The target is the ElaA protein from Schleiferiaceae.

Target sequence: MLMIKEVYRFSELSAAKLYEILRIRNEIFVVEQQSVYNDTDGHDLKALHYTYWQEGELIAYSRILPRYTVYPLASIGRVCVRKPHRGQGFGRTLFSESLEILESTFGKQPIKIQAQLYLKTFYESFGFRSITDAYDDCGILHVDMVKD

Starting minibinder sequence: SIKKMVKKLGITKKELKKLIKEVRKEVKKQKEKAPIYDVDEEEAVKVTLKAVLKLMLKKKKKKKKKK

Predicted starting complex, target first:
């Protein structure tokens, strides 16, 4: 089935598309992960919103941030694939393409992420390296990583 | 390496098997909650085990300095 990939600035999002973005993030990061936090953290207005659509359904998403938003460095976060579509390589493709979009839009620069520890080797395959030891964040081990 | 850290910590084979079992359980739990999983389970277990052993070595080293 055809996959439609779209990048949006916040001002380019219709209300319906913004709703779907917030819905996938809430379903995965708050409900599925059972993690209480304010997902709409004020940075969405400056972000690029990268989306995969299949049959009109939002199935994968990432948030691409310029410098001086969450970190002094540019970053990619909220990287997710809707549960029925996981295990098919979409996560790898989404993240690889997010790196390309960040570079083409904001220029080549160092990128920082907060990574769940079990995904460390996944991010290392893109050239990220750990800059901290493992630490607990909301009951899950994490590591901060940078790609130069 | 894992082997070097195990030796430094004085962990027996039995203790290491138990630790690996607990690490695997945690990795499976995290995979169930993962927003993406393009990661091999065995690689995730290795990475997690290395991190746990490293934290244990830091704890042992810190205890030695405090005394």
């Amino acid at each position: 089935m055809l996959m439609i990939k779209e990048v949006y600035r916040f001002s380019e999002l219709s209300a319906a598309k913004l709703y779907e973005i917030l819905r996938i993030r809430n379903e995965i990061f708050v409900v599925e992960q059972q993690s209480v936090y304010n997902d709409t953290d004020g940075h969405d207005l400056k972000a690029l919103h990268y989306t995969y659509w299949q049959e009109g359904e939002l199935i994968a998403y990432s948030r691409i941030l310029p410098r001086y938003t969450v970190y002094p460095l540019a970053s990619i976060g909220r990287v997710c694939v809707r549960k029925p579509h996981r295990g098919q390589g979409f996560g790898r493709t989404l993240f690889s393409e997010s790196l390309e979009i960040l570079e083409s839009t904001f220029g080549k620069q160092p990128i920082k992420i907060q990574a769940q520890l079990y995904l460390k080797t996944f991010y290392e395959s893109f050239g990220f390296r750990s800059i901290t030891d493992a630490y607990d964040d909301c009951g899950i081990l994490h590591v901060d990583m940078v790609k130069d | 390496s894992i082997k070097k850290m195990v030796k430094k910590l004085g962990i027996t084979k039995k203790e290491l098997k138990k630790l690996i079992k607990e690490v695997r359980k945690e990795v499976k739990k995290q995979k169930e909650k993962a927003p993406i999983y393009d990661v091999d389970e065995e690689e995730a277990v290795k990475v997690t085990l290395k991190a746990v052993l490293k934290l244990m070595l830091k704890k042992k080293k810190k205890k030695k300095k405090k005394k």

Every structure and every judgment of binding here comes from computation, not from experiment.

The first variant changed the binder's K to L at position 33, D to M at 38 and A to V at 51. The predicted effect was negative. Binder K33, in the second helix, had lain against target Q33 with a backbone hydrogen bond, and A51, in the third helix, had rested on target L117. The variant could not be placed reliably, so the cause remained unclear.

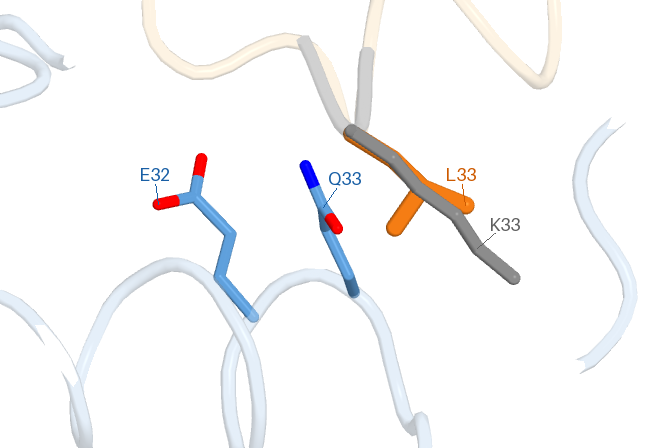
K to L at binder position 33 near target E32 and Q33, with the old side chain gray, the new one orange and target residues blue. Dashes in these pictures mark polar contacts in a single prediction; some don't hold up in repeat predictions, and the text doesn't count them.

Swapping Q to E at position 30, P to K at 35 and E to F at 43 was predicted to be very harmful. Binder P35, in the loop between those helices, had nestled against target F29 and C80 and made backbone hydrogen bonds to V81 and R86. No dependable pose emerged, but a flexible, charged lysine seemed a poor substitute for that rigid ring.

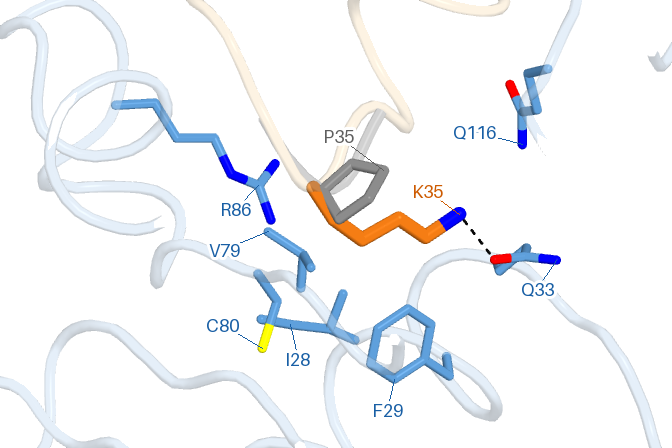
P to K at position 35, with target F29, V79, C80 and R86.

With K to R at position 31, D to K at 38 and E to L at 43, predicted affinity was essentially unchanged. Binder R31 lay on target Y118 as the lysine had, K38 only grazed it, and L43 settled against target T121. The hydrogen bond from binder P35 to target R86 disappeared.

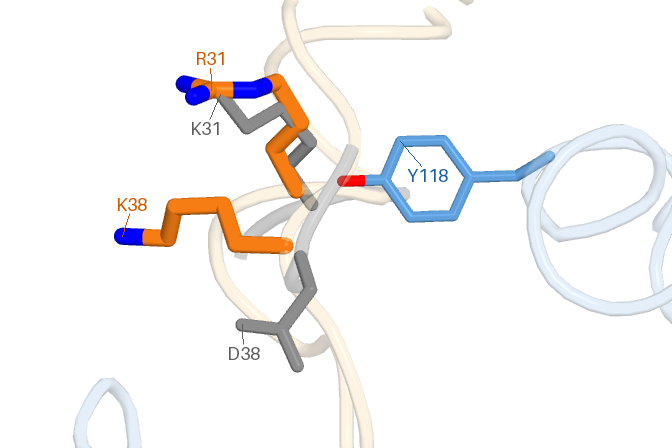
D to K at position 38 and K to R at 31 beside target Y118, with the old binder overlaid on the new pose.

The pair E to M at position 26 and K to R at 54 was predicted to be harmless, though no improvement. Binder M26 reached the target's hydrophobic L141, while R54 gave up the lysine's salt bridge to target D133. Gain and loss may have cancelled.

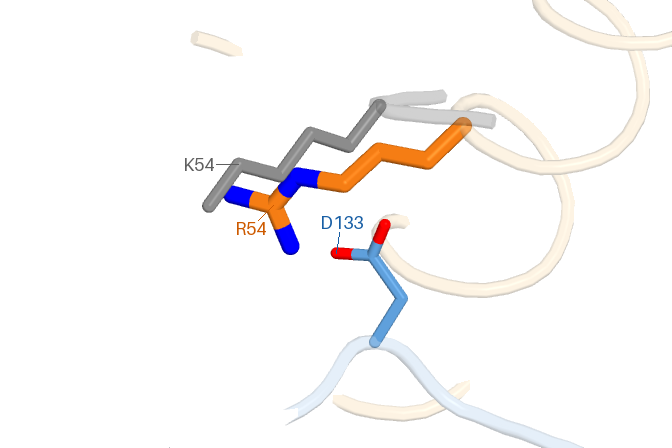
K to R at position 54, with target D133.

Next came K to E at position 33, I to L at 36 and Y to N at 37, which together were expected to hurt. Binder I36 had sat among the target's V79, C80, L119 and F122. Without a credible pose, there were no new contacts to explain the decline.

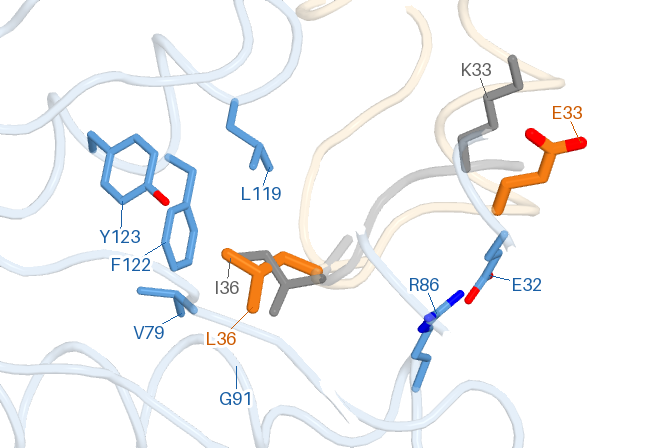
I to L at position 36 and K to E at 33, with target E32, V79, L119 and F122.

Predicted affinity increased sharply with A to G at position 34 and L to M at 55, and this variant became the running best. Binder G34 kept only faint contact with target R86 and Y118, but its neighbors rearranged. Binder Q30, E32 and K33 gained hydrogen bonds to target Y118, R86 and E32 respectively, while P35 lost its two. In the third helix, M55 reached target L141, where the leucine had only brushed A134. Glycine's backbone freedom and methionine's reach could each have contributed.

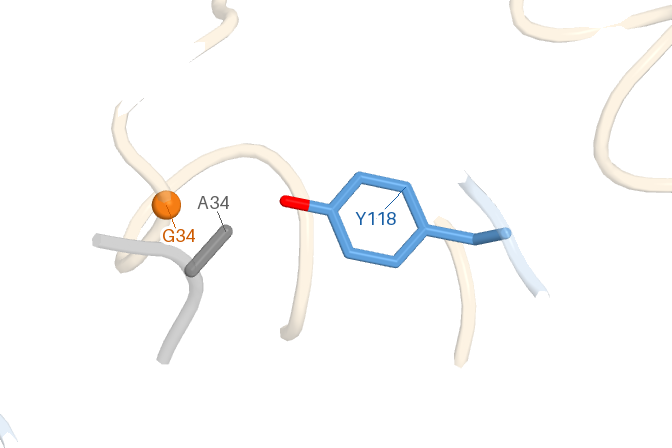
A to G at position 34, with target Y118.

On that background, T to L at position 48 and M to V at 55 had a strongly negative predicted effect. Binder L48 pressed more closely on target L117 and Y118, but the short V55 lost L141, and the binder's K33 and I36 shed contacts too. Either the lost reach or leucine's extra bulk could have been responsible.

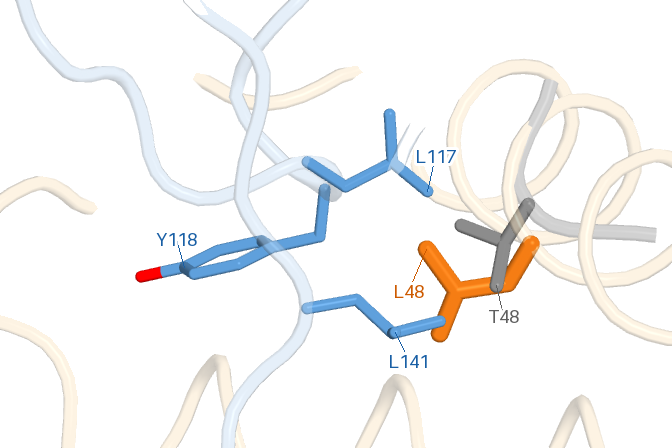
T to L at position 48, with target L117, Y118 and L141.

A variant with P to I at position 35, E to T at 43 and A to F at 51 was expected to hurt badly. It had no trustworthy pose. The binder's proline had lain along target V79, C80 and V81, and isoleucine, though hydrophobic, could not constrain the backbone in the same way. The much larger side chain at 51 was another suspect.

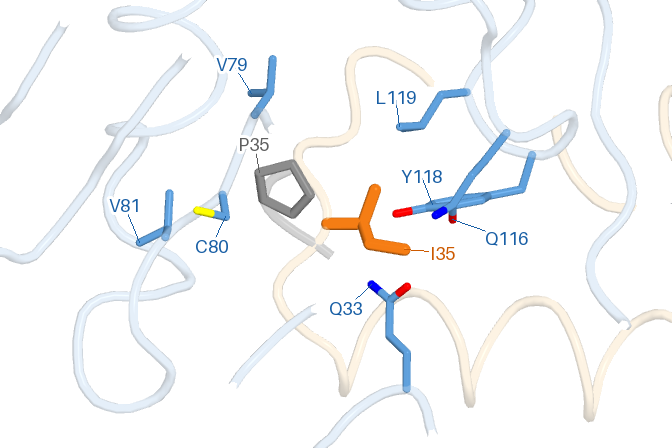
P to I at position 35 near target V79, C80 and V81, with the variant overlaid on the earlier pose.

Changing K to F at position 31, G to F at 34 and K to N at 58 decreased predicted affinity steeply. No reliable placement was found. The swaps put a large ring in the binder's loop, altered a contact with target Y118 and removed the charge that had paired with target D133, any of which might have mattered.

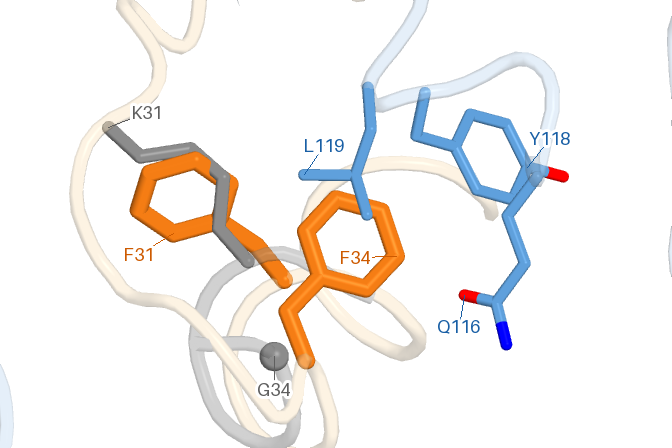
G to F at position 34 and K to F at 31, with target Q116, Y118 and L119.

For I to V at position 36, A to S at 51 and K to L at 54, the predicted effect was strongly negative. Binder I36 had been lodged against target G91, R92, L119 and F122, and K54 had paired with D133. The pose became uncertain, but a smaller anchor and a missing salt bridge were plausible costs.

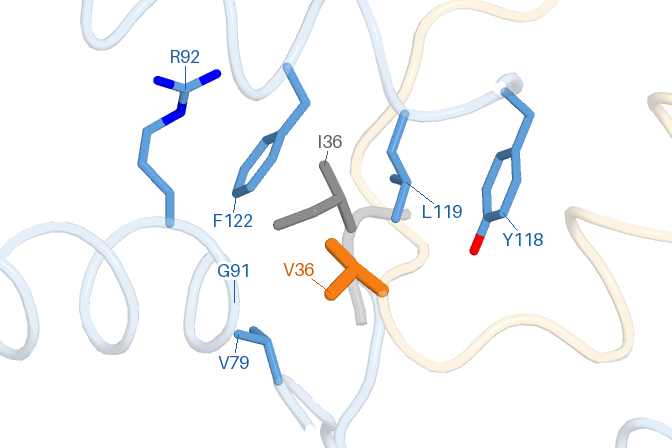
I to V at position 36, with target G91, R92, L119 and F122.

The combination of I to N at position 36, E to D at 43 and M to F at 55 was predicted to be very harmful. Binder N36 made a backbone hydrogen bond to target Y118 but abandoned the isoleucine's packing, as might be expected of a polar amide in a greasy site. D43 still touched target T121, whereas F55 lost L141, suggesting that hydrophobicity alone was insufficient there.

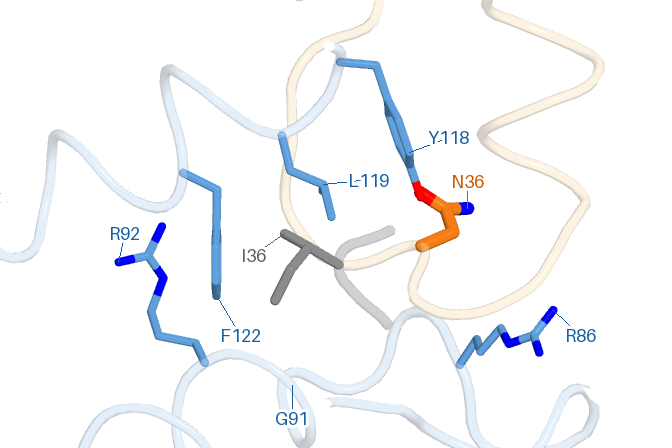
I to N at position 36, with target Y118, L119 and F122.

Two leucines, from K to L at position 31 and P to L at 35, brought a large decrease in predicted affinity. Binder L31 still lay on target Y118. L35, however, traded the proline's packing on target V79, C80 and V81 for a backbone hydrogen bond to R86, and binder I36 slipped off target R92 and F122. The proline had probably been positioning its neighbor.

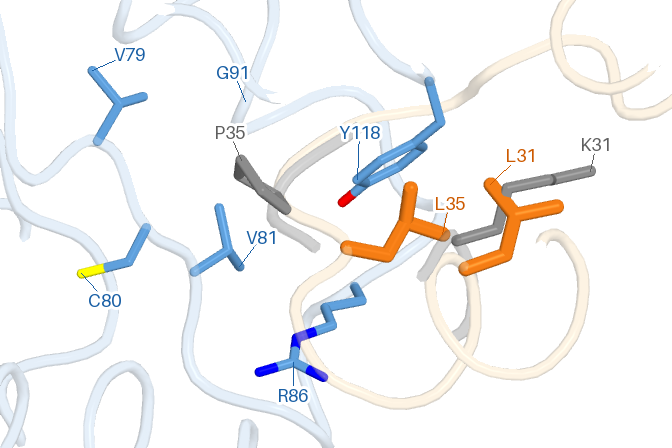
P to L at position 35 and K to L at 31, with target V79, C80, V81 and Y118.

Swapping G to K at position 10, I to A at 36 and V to I at 47 was expected to hurt considerably. Binder position 10 made no lasting target contact, and I47 kept the valine's contacts with target L117 and K120. A36 retained only target F122, making an underfilled hydrophobic site the likeliest explanation.

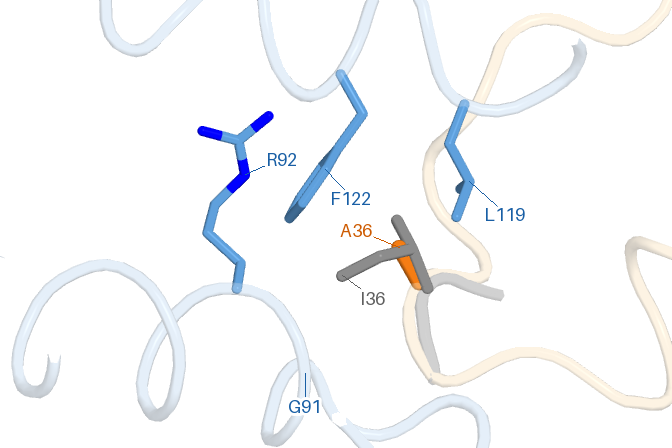
I to A at position 36, with target G91, R92, L119 and F122.

With Q to E at position 30 and V to A at 47, predicted affinity fell a long way. Binder E30 stayed against target Y118 but lost its backbone hydrogen bond, and A47 was apparently too short to maintain packing on target L117 and K120. The binder's loop gained hydrogen bonds to target V81 and R86, while its E32 and K33 each lost one.

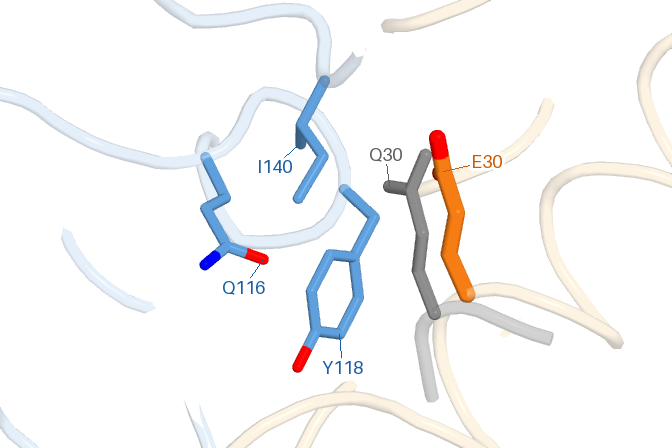
Q to E at position 30, with target Q116, Y118 and I140.

The predicted effect of A to F at position 51 with K to R at 54 was strongly negative, and the pose was unreliable. Arginine at 54 had been tolerated in an earlier background, so suspicion fell on phenylalanine, which may have crowded the binder's third helix against target L117 and A134.

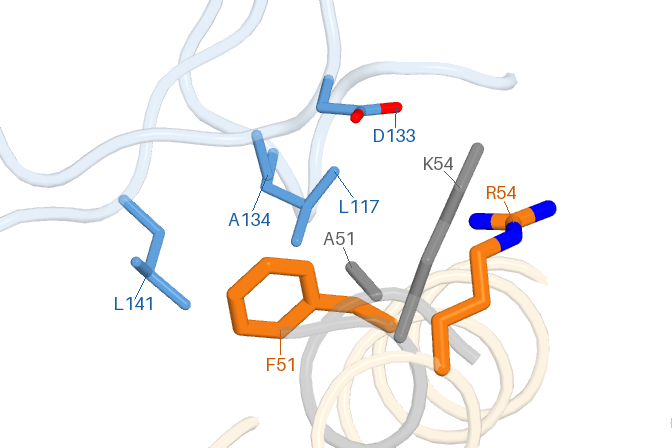
A to F at position 51 and K to R at 54, with target L117, D133, A134 and L141.

Changing K to N at position 31 and K to E at 33 was predicted to be harmful. The shorter binder N31 scarcely reached target Y118, and E33 lost the lysine's hydrogen bonds, only skimming target E32, Q33 and R86.

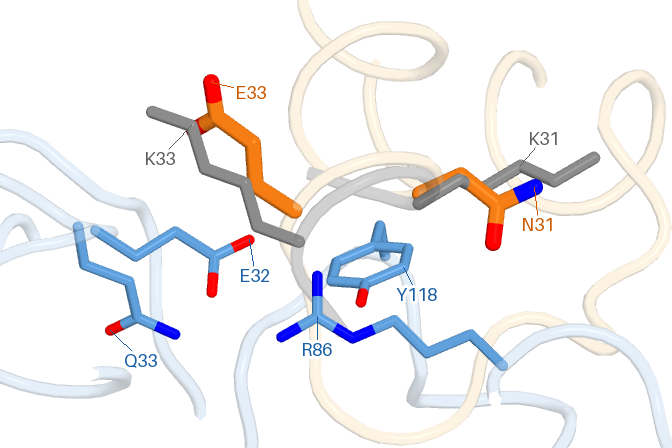
K to E at position 33 and K to N at 31, with target E32, Q33, R86 and Y118.

K to E at position 33 with T to V at 48 was predicted to be helpful, and became the running best. With binder K31 in place, E33 held against target E32 and Q33 and kept the backbone hydrogen bond to R86. V48 packed on target L117 and Y118, which threonine had only grazed. Exchanging a hydroxyl for a methyl probably suited that nonpolar surface without adding bulk, although neither swap was tested alone.

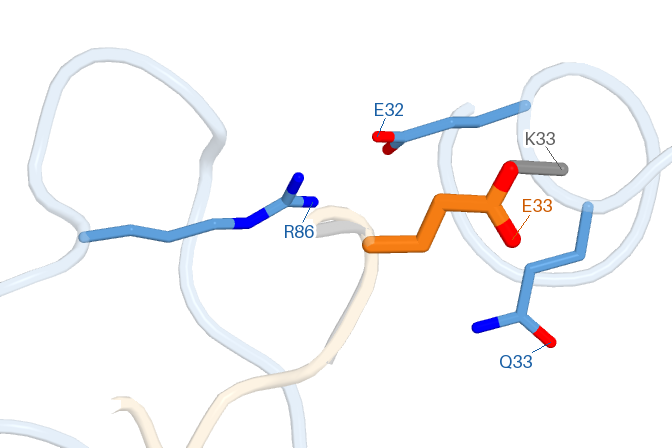
K to E at position 33, with target E32, Q33 and R86.

Building on this, I to L at position 36, Y to N at 37 and D to E at 38 increased predicted affinity, giving a new running best. Binder L36 kept target L119 and F122, added V79, C80 and V81, and made a backbone hydrogen bond to Y118. N37 largely withdrew from target R86 and G87. E38 traded aspartate's salt bridge with target R92 for packing on G89, G91 and F122 and a hydrogen bond to the G91 backbone. The swaps at 33, 36 and 37 had been unfavorable together in the starting design, so their value apparently depended on the surrounding changes.

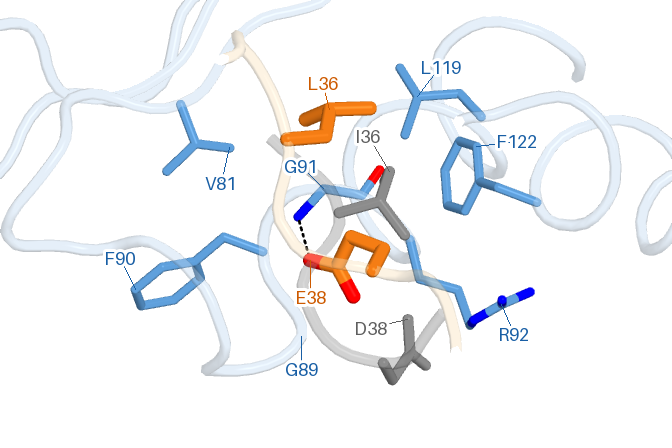
I to L at position 36 and D to E at 38, with target V81, G89, G91, L119 and F122.

Replacing E with R at position 38 and K with Q at 58 was expected to hurt severely. Binder R38 lost the hydrogen bond to target G91 and only brushed Q88 and G89, while neutral Q58 could not keep the salt bridge to target D133. G91 lies at the start of a target helix, where exposed backbone amides would be expected to prefer a carboxylate, though the two losses could not be separated.

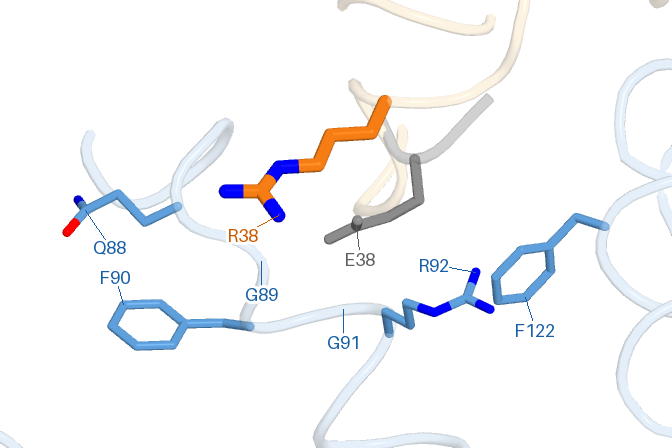
E to R at position 38, with target Q88, G89, G91 and F122.

The overall best therefore carried the binder swaps K to E at position 33, A to G at 34, I to L at 36, Y to N at 37, D to E at 38, T to V at 48 and L to M at 55. Its modelled interface was confident, and its predicted binding far exceeded that of the start.

Final sequence: SIKKMVKKLGITKKELKKLIKEVRKEVKKQKEEGPLNEVDEEEAVKVVLKAVLKMMLKKKKKKKKKK

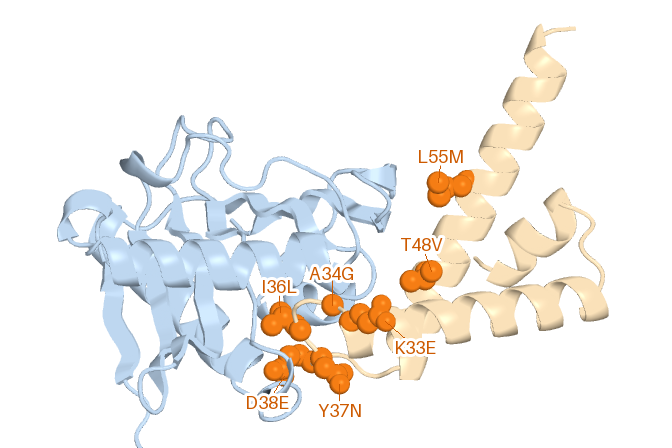
The whole final complex, with the target pale blue, the binder pale orange and the side chains that differ from the start as orange spheres.

The predictions favored a binder anchored by its loop: glycine at 34, proline at 35 against target F29 and C80, and a full-sized aliphatic residue at 36 among target V79, L119 and F122. Beside these, they favored glutamate at 38 to meet the target's G91 backbone, and glutamine at 30 and a long side chain at 31 on target Y118. Along the binder's third helix, they favored valines at 47 and 48 on target L117, alanine at 51, methionine at 55 reaching target L141, and lysines at 54 and 58 facing target D133. Since swaps always came in groups, the individual preferences remain inferences, but the predictions argued against replacing the proline, making 36 small or polar, adding bulk at 34 or 51, and removing the positive charges near target D133.